User: The target is a STAS domain-containing protein from Streptomyces, possibly a single domain of it. What site does this antibody Fv address?

Target: MSLPSYPLAGRRVIKVYDVIDIGTMARVESELFPLIRDCSARGVVIDLHAPLLTSTGIDLLLAARDLAVRHGLAWSVVARRPAPHRVTAITGTTYALGLCADLKDALRIATPPTGRC

Starting Fv: VH: QVQLQQSGPGLVKPSQTLSLTCGISGDSIPGSIIFYNWLRQSPSRGLEWLGRTLVSERPRNDYAVSMKSRITINPDTSRNQFSLQLNSVTPEDTAVYYCARLQFDVDEDHSGLYQVWGRGTLVTVSS VL: QSVLTQPPSASGTPGQRVTISCSGSSSNIGSGGVNWYQQVPGKPPKLLIYYNSDRPSGVSDRFSGSKSGTSASLAISGLQSEDEADYYCEAWDDSLRGIVFGGGTKLTVL

Reply: The site is mostly helical. Target Val87, Ile90 and Thr91 form a largely nonpolar patch near Arg86, while Glu29, Asp59 and Asp66 form an acidic one. The structures here are computed, and every change in binding is likewise a prediction, not a measurement. I label antibody residues heavy or light and number them sequentially along each chain. Each trial is compared with the incumbent, the best design so far.

User: What does swapping heavy Asp107 to Leu do?

Reply: Predicted binding is essentially unchanged, so the starting design remains the incumbent. Charged or nonpolar, this CDR-H3 residue only grazes target Leu52, which probably gives its chemistry little influence.

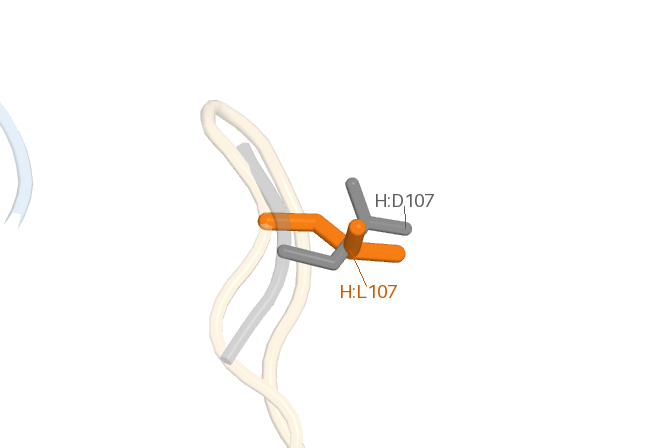
Heavy Asp107 to Leu, with the old side chain gray and the new one orange; target residues, blue in close-ups, are too distant to appear. The close-ups each come from a single predicted structure, whose polar contacts are dashed; a bond that most other predictions lack is treated as absent in the text.

User: What about heavy Phe35 to Tyr with heavy Arg58 to Tyr?

Reply: Predicted affinity is lower, and neither swap is kept. In the incumbent, heavy Phe35 in CDR-H1 rests against target Thr91 and Thr93, while heavy Arg58 in CDR-H2 forms a salt bridge with target Glu29 and touches Ala63. Losing the charge or crowding in a hydroxyl could be costly, but the variant has no reliable pose, and the swaps cannot be judged separately.

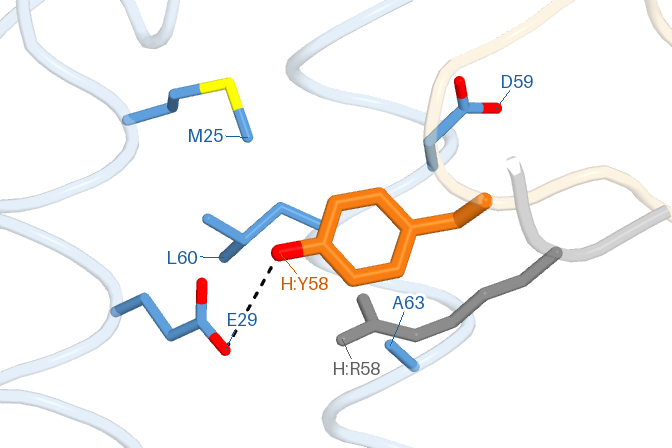
Heavy Arg58 to Tyr, with target Met25, Glu29, Asp59, Leu60 and Ala63.

User: And heavy Glu57 to Leu with light Gly32 to Asn?

Reply: This pair is predicted to strengthen binding and joins the incumbent. Neither old residue has a steady contact. Now light Asn32 in CDR-L1 hydrogen-bonds to target Arg116, and heavy Leu57 in CDR-H2 brushes target Met25 and Asp59. The gain may come from the new bond, from removing a negative charge near the acidic patch, or from both.

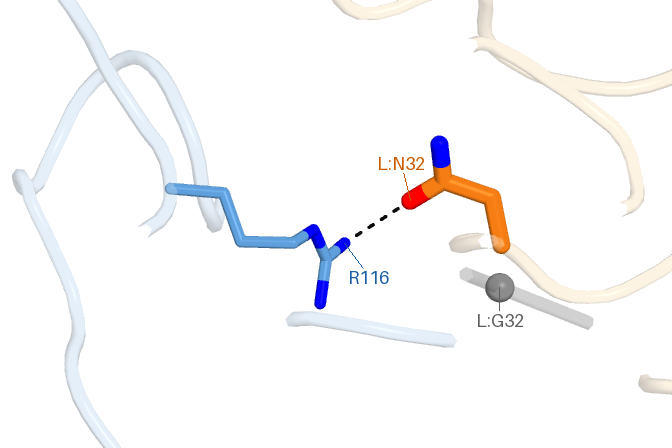
Light Gly32 to Asn, with target Arg116.

User: How does heavy Arg52 to Lys fare?

Reply: It is expected to hurt, so Arg stays. At this CDR-H2 position, both side chains hydrogen-bond to the backbone of target Thr91 and Gly92, so the contacts alone do not explain the loss. Arginine's flat, branched tip may meet those carbonyls with better geometry than lysine's amine.

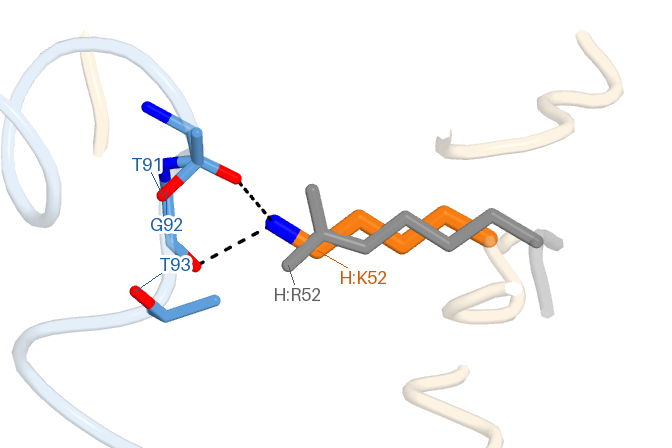
Heavy Arg52 to Lys, with target Thr91, Gly92 and Thr93.

User: What happens with light Ser31 to Asp?

Reply: The predicted effect is neutral, and the incumbent stands. Either residue lies against target Arg116 and makes a backbone hydrogen bond to it, and the added charge in CDR-L1 yields no salt bridge. Some packing elsewhere, against target Ile90, Thr91 and Thr93, disappears without evident cost.

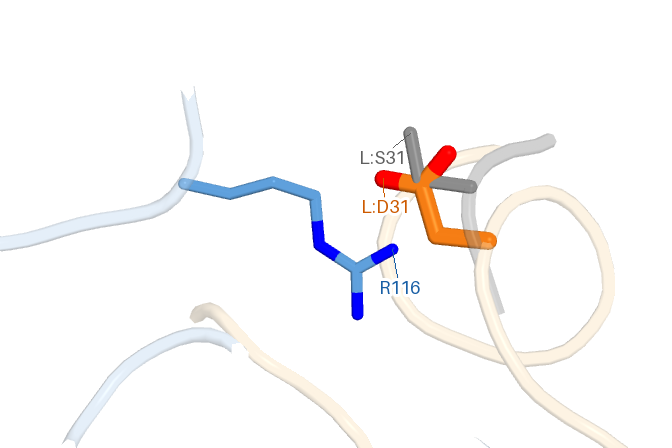
Light Ser31 to Asp, with target Arg116.

User: Suppose a trial combines heavy Gly31 to Arg, heavy His110 to Gln and heavy Leu113 to Ile?

Reply: Predicted affinity stays about level, and none is carried forward. In CDR-H1, heavy Gly31 only skims target Ser55, whereas Arg forms a salt bridge with target Asp21 and leans on Thr54. In CDR-H3, the swaps give up heavy His110's faint touch on target Arg86 and heavy Leu113's packing against target Ile90. Neighbouring CDR-H1 contacts also rearrange, so gains and losses may cancel.

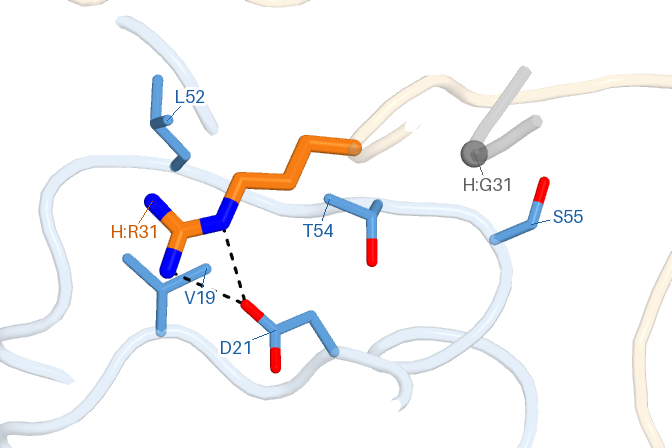
Heavy Gly31 to Arg, with target Val19, Asp21, Leu52, Thr54 and Ser55.

User: What of heavy Arg52 to Asn, heavy Leu57 to Asn and heavy Leu113 to Trp?

Reply: Predicted binding is greatly reduced, so the incumbent holds. The variant cannot be placed with confidence, leaving only the old contacts as clues. Asn may be too short to replace heavy Arg52 at the backbone of target Thr91 and Gly92, and Trp may be too bulky where heavy Leu113 meets target Ile90. Heavy Leu57's slight contact with target Met25 and Asp59 could suffer too.

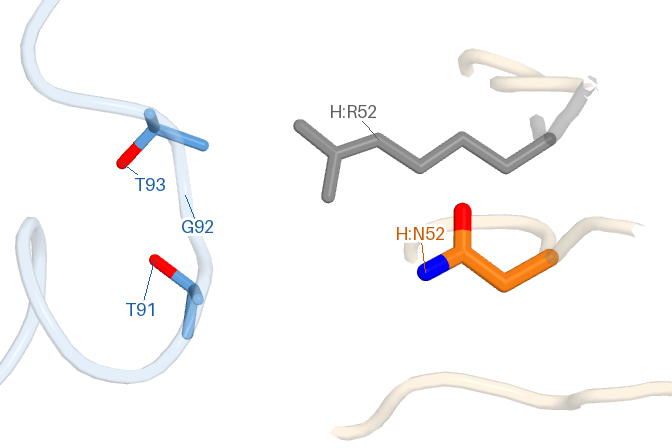
Heavy Arg52 to Asn, with target Thr91, Gly92 and Thr93.

User: And heavy Asp109 to Gln?

Reply: Predicted binding is about the same, and the swap is dropped. This CDR-H3 Asp hardly reaches target Arg86, and Gln has no steady partner, suggesting that the charge contributes little here. Contacts elsewhere with target Leu62, Thr91 and Thr93 lapse with no clear penalty.

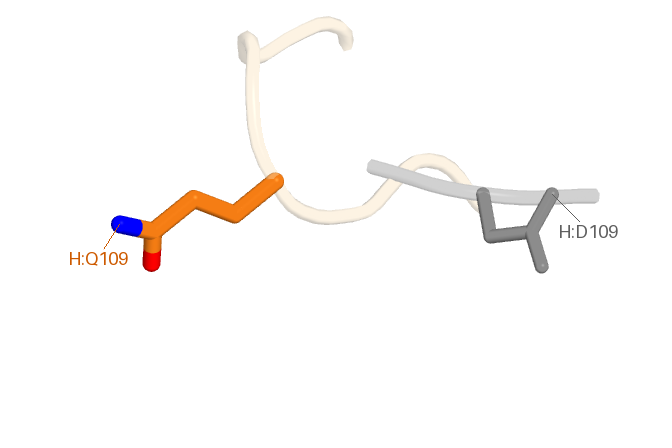
Heavy Asp109 to Gln, with the old binder laid onto the new pose and no target residue near enough to draw.

User: What does heavy Ser56 to Thr do?

Reply: Predicted affinity is much higher, making this the new incumbent. In CDR-H2, both Ser and Thr hydrogen-bond to target Asp59 and sit against it, while heavy Arg60 loses a bond to the backbone of target Leu62. These contacts do not account for so large a gain. Threonine keeps the hydroxyl and adds a methyl group, which may fill space or steady the loop.

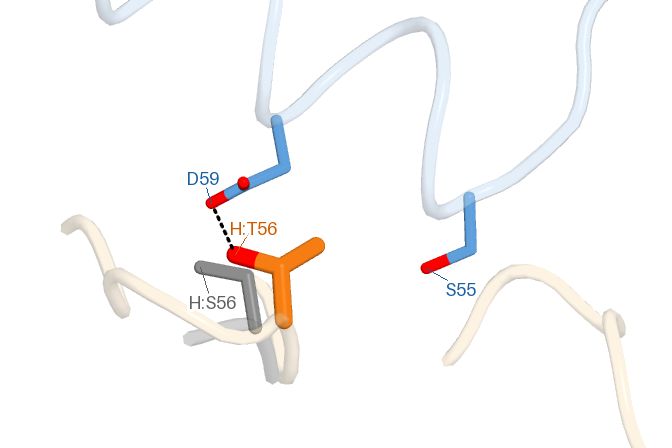
Heavy Ser56 to Thr, with target Ser55 and Asp59.

User: How about heavy Leu54 to Arg?

Reply: The predicted effect is strongly negative, so Leu stays. In CDR-H2, Leu only lightly touches target Ile58 and Leu62. Arg presses against target Ile58, hydrogen-bonds to Ser55 and forms a salt bridge with Asp59. However, heavy Arg58 loses its own salt bridge, backbone hydrogen bond and packing with target Asp59. The newcomer seems to displace a better-placed partner.

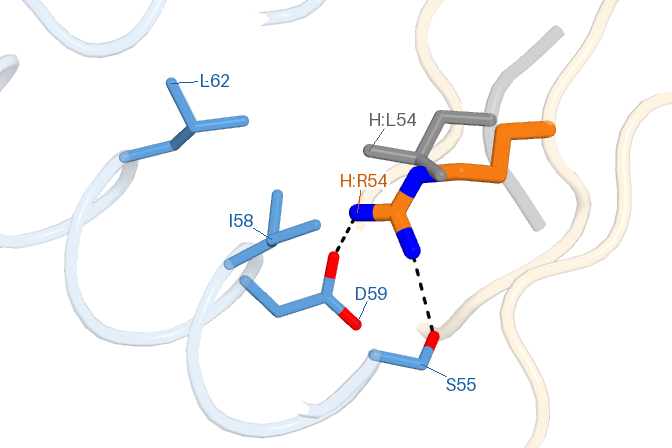
Heavy Leu54 to Arg, with target Ser55, Ile58, Asp59 and Leu62.

User: What comes of heavy Tyr36 to Asp, heavy Phe104 to Leu and heavy Asp107 to Leu?

Reply: Predicted binding is improved, and all three enter the incumbent. In CDR-H3, heavy Leu104 keeps Phe's nonpolar contact with target Val87 and Ile90 but no longer reaches Thr91. Heavy position 36 in CDR-H1 has no steady contact either way, and heavy position 107 loses its graze on target Leu52. Elsewhere, heavy Ile33 gains packing with target Thr54, while light Ser31 loses packing with target Arg116. The loops may settle better, but no single swap earns the credit, and heavy Asp107 to Leu alone is neutral in the starting design.

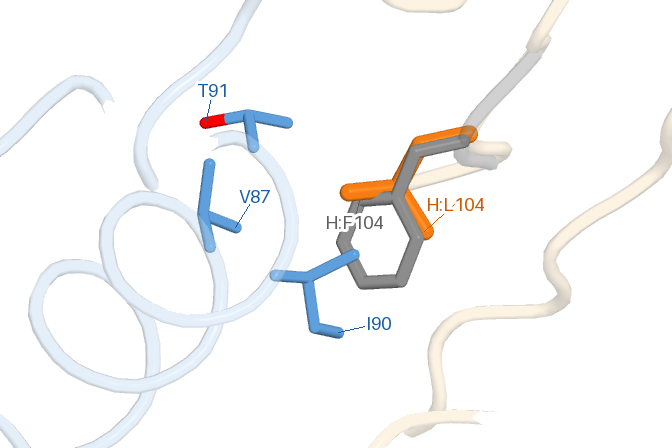
Heavy Phe104 to Leu, with target Val87, Ile90 and Thr91.

User: And heavy Leu57 to Ser with heavy Ser111 to Ile?

Reply: Together they are predicted to weaken binding sharply, and both are discarded. Heavy Ile111 in CDR-H3 nestles against target Arg86, Val87 and Ile90, where Ser has no steady contact, but heavy Leu104 shifts from target Val87 to Thr91. Heavy Ser57 replaces Leu's faint contacts with a hydrogen bond to target Asp59, while heavy Thr56 and Arg58 lose theirs to that residue. Competition for target Asp59 is again plausible, though crowding in CDR-H3 could also contribute.

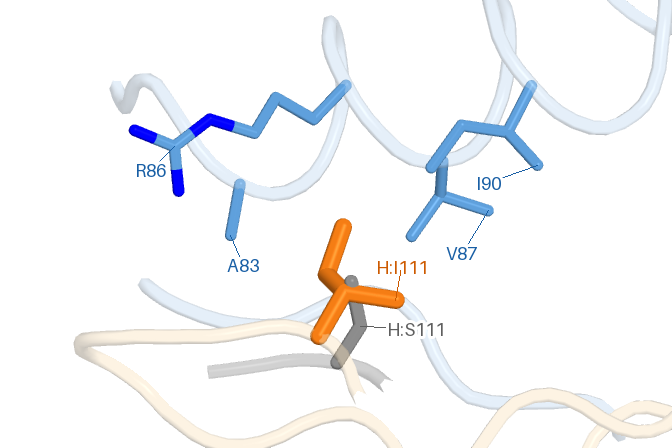
Heavy Ser111 to Ile, with target Ala83, Arg86, Val87 and Ile90.

User: What about heavy Gly31 to Leu, heavy Phe35 to Ala and light Tyr51 to Arg?

Reply: Predicted affinity is far lower, and the incumbent stays. With no trustworthy pose, the reasons are tentative. Ala removes the heavy Phe35 ring that covers target Thr91 and Thr93. Light Tyr51 in CDR-L2 lies against target Arg86 and Ile90, where Arg could bring like charges together. Leu also adds bulk where heavy Gly31 skims target Thr54 and Ser55.

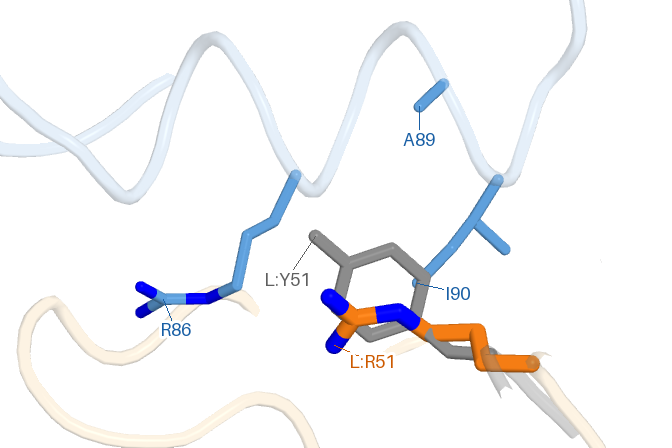
Light Tyr51 to Arg, with target Arg86, Ala89 and Ile90.

User: How does heavy Val106 to Pro fare?

Reply: It is expected neither to help nor to hurt appreciably, so Val remains. Both rest against target Thr54, suggesting that either compact nonpolar residue suits this part of CDR-H3.

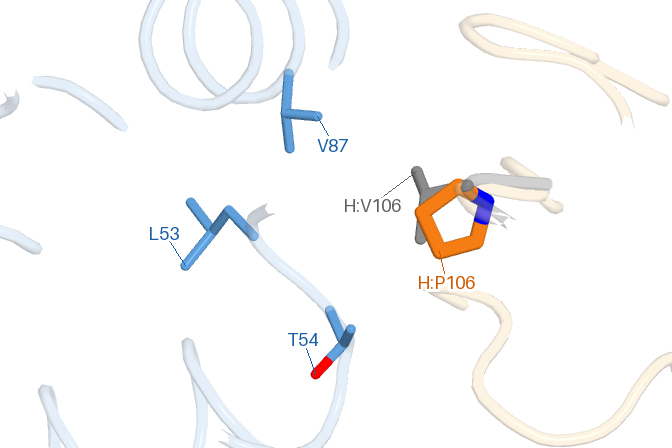
Heavy Val106 to Pro, with target Leu53, Thr54 and Val87.

User: Which design is best overall?

Reply: The best is this incumbent: VH: QVQLQQSGPGLVKPSQTLSLTCGISGDSIPGSIIFDNWLRQSPSRGLEWLGRTLVTLRPRNDYAVSMKSRITINPDTSRNQFSLQLNSVTPEDTAVYYCARLQLDVLEDHSGLYQVWGRGTLVTVSS VL: QSVLTQPPSASGTPGQRVTISCSGSSSNIGSNGVNWYQQVPGKPPKLLIYYNSDRPSGVSDRFSGSKSGTSASLAISGLQSEDEADYYCEAWDDSLRGIVFGGGTKLTVL

It carries heavy Tyr36 to Asp, Ser56 to Thr, Glu57 to Leu, Phe104 to Leu and Asp107 to Leu, plus light Gly32 to Asn. Its predicted binding is greatly improved over the start, and its interface is modelled with confidence.

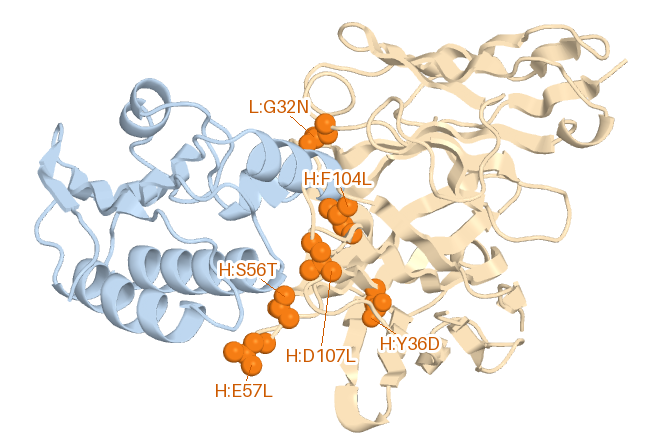
The whole final complex, with the target pale blue, the binder pale orange and side chains that differ from the start as orange spheres.

User: So what does this target want from a binder?

Reply: At the acidic patch, the predictions favor Thr at heavy position 56, the one swap that gives a gain by itself, bonded to target Asp59. Beside it, heavy Arg58 pairs with target Glu29 and Asp59, and heavy Arg60 with target Asp66. For the backbone of target Thr91 and Gly92, they favor Arg at heavy position 52, even over Lys.

Nonpolar and aromatic side chains supply the packing: heavy Ile33 against target Thr54, Ser55 and Ile58, heavy Phe35 against target Thr91 and Thr93, heavy Leu104 against target Val87 and Ile90, light Tyr51 against target Arg86 and Ile90, and light Trp92 against target Gly92. Light Asp54 and Asp94 pair with target Arg86 and Arg116 respectively, and light Arg97 bonds to target Tyr95. Light Asn32's bond is not among the final contacts.

The predictions argue against adding rival partners for target Asp59 from heavy position 54 or, less certainly, 57. They also suggest caution in replacing heavy Phe35, heavy Arg58 or light Tyr51, though that evidence comes only from combined swaps. Overall, they favor refining the existing contacts over adding new ones that displace them.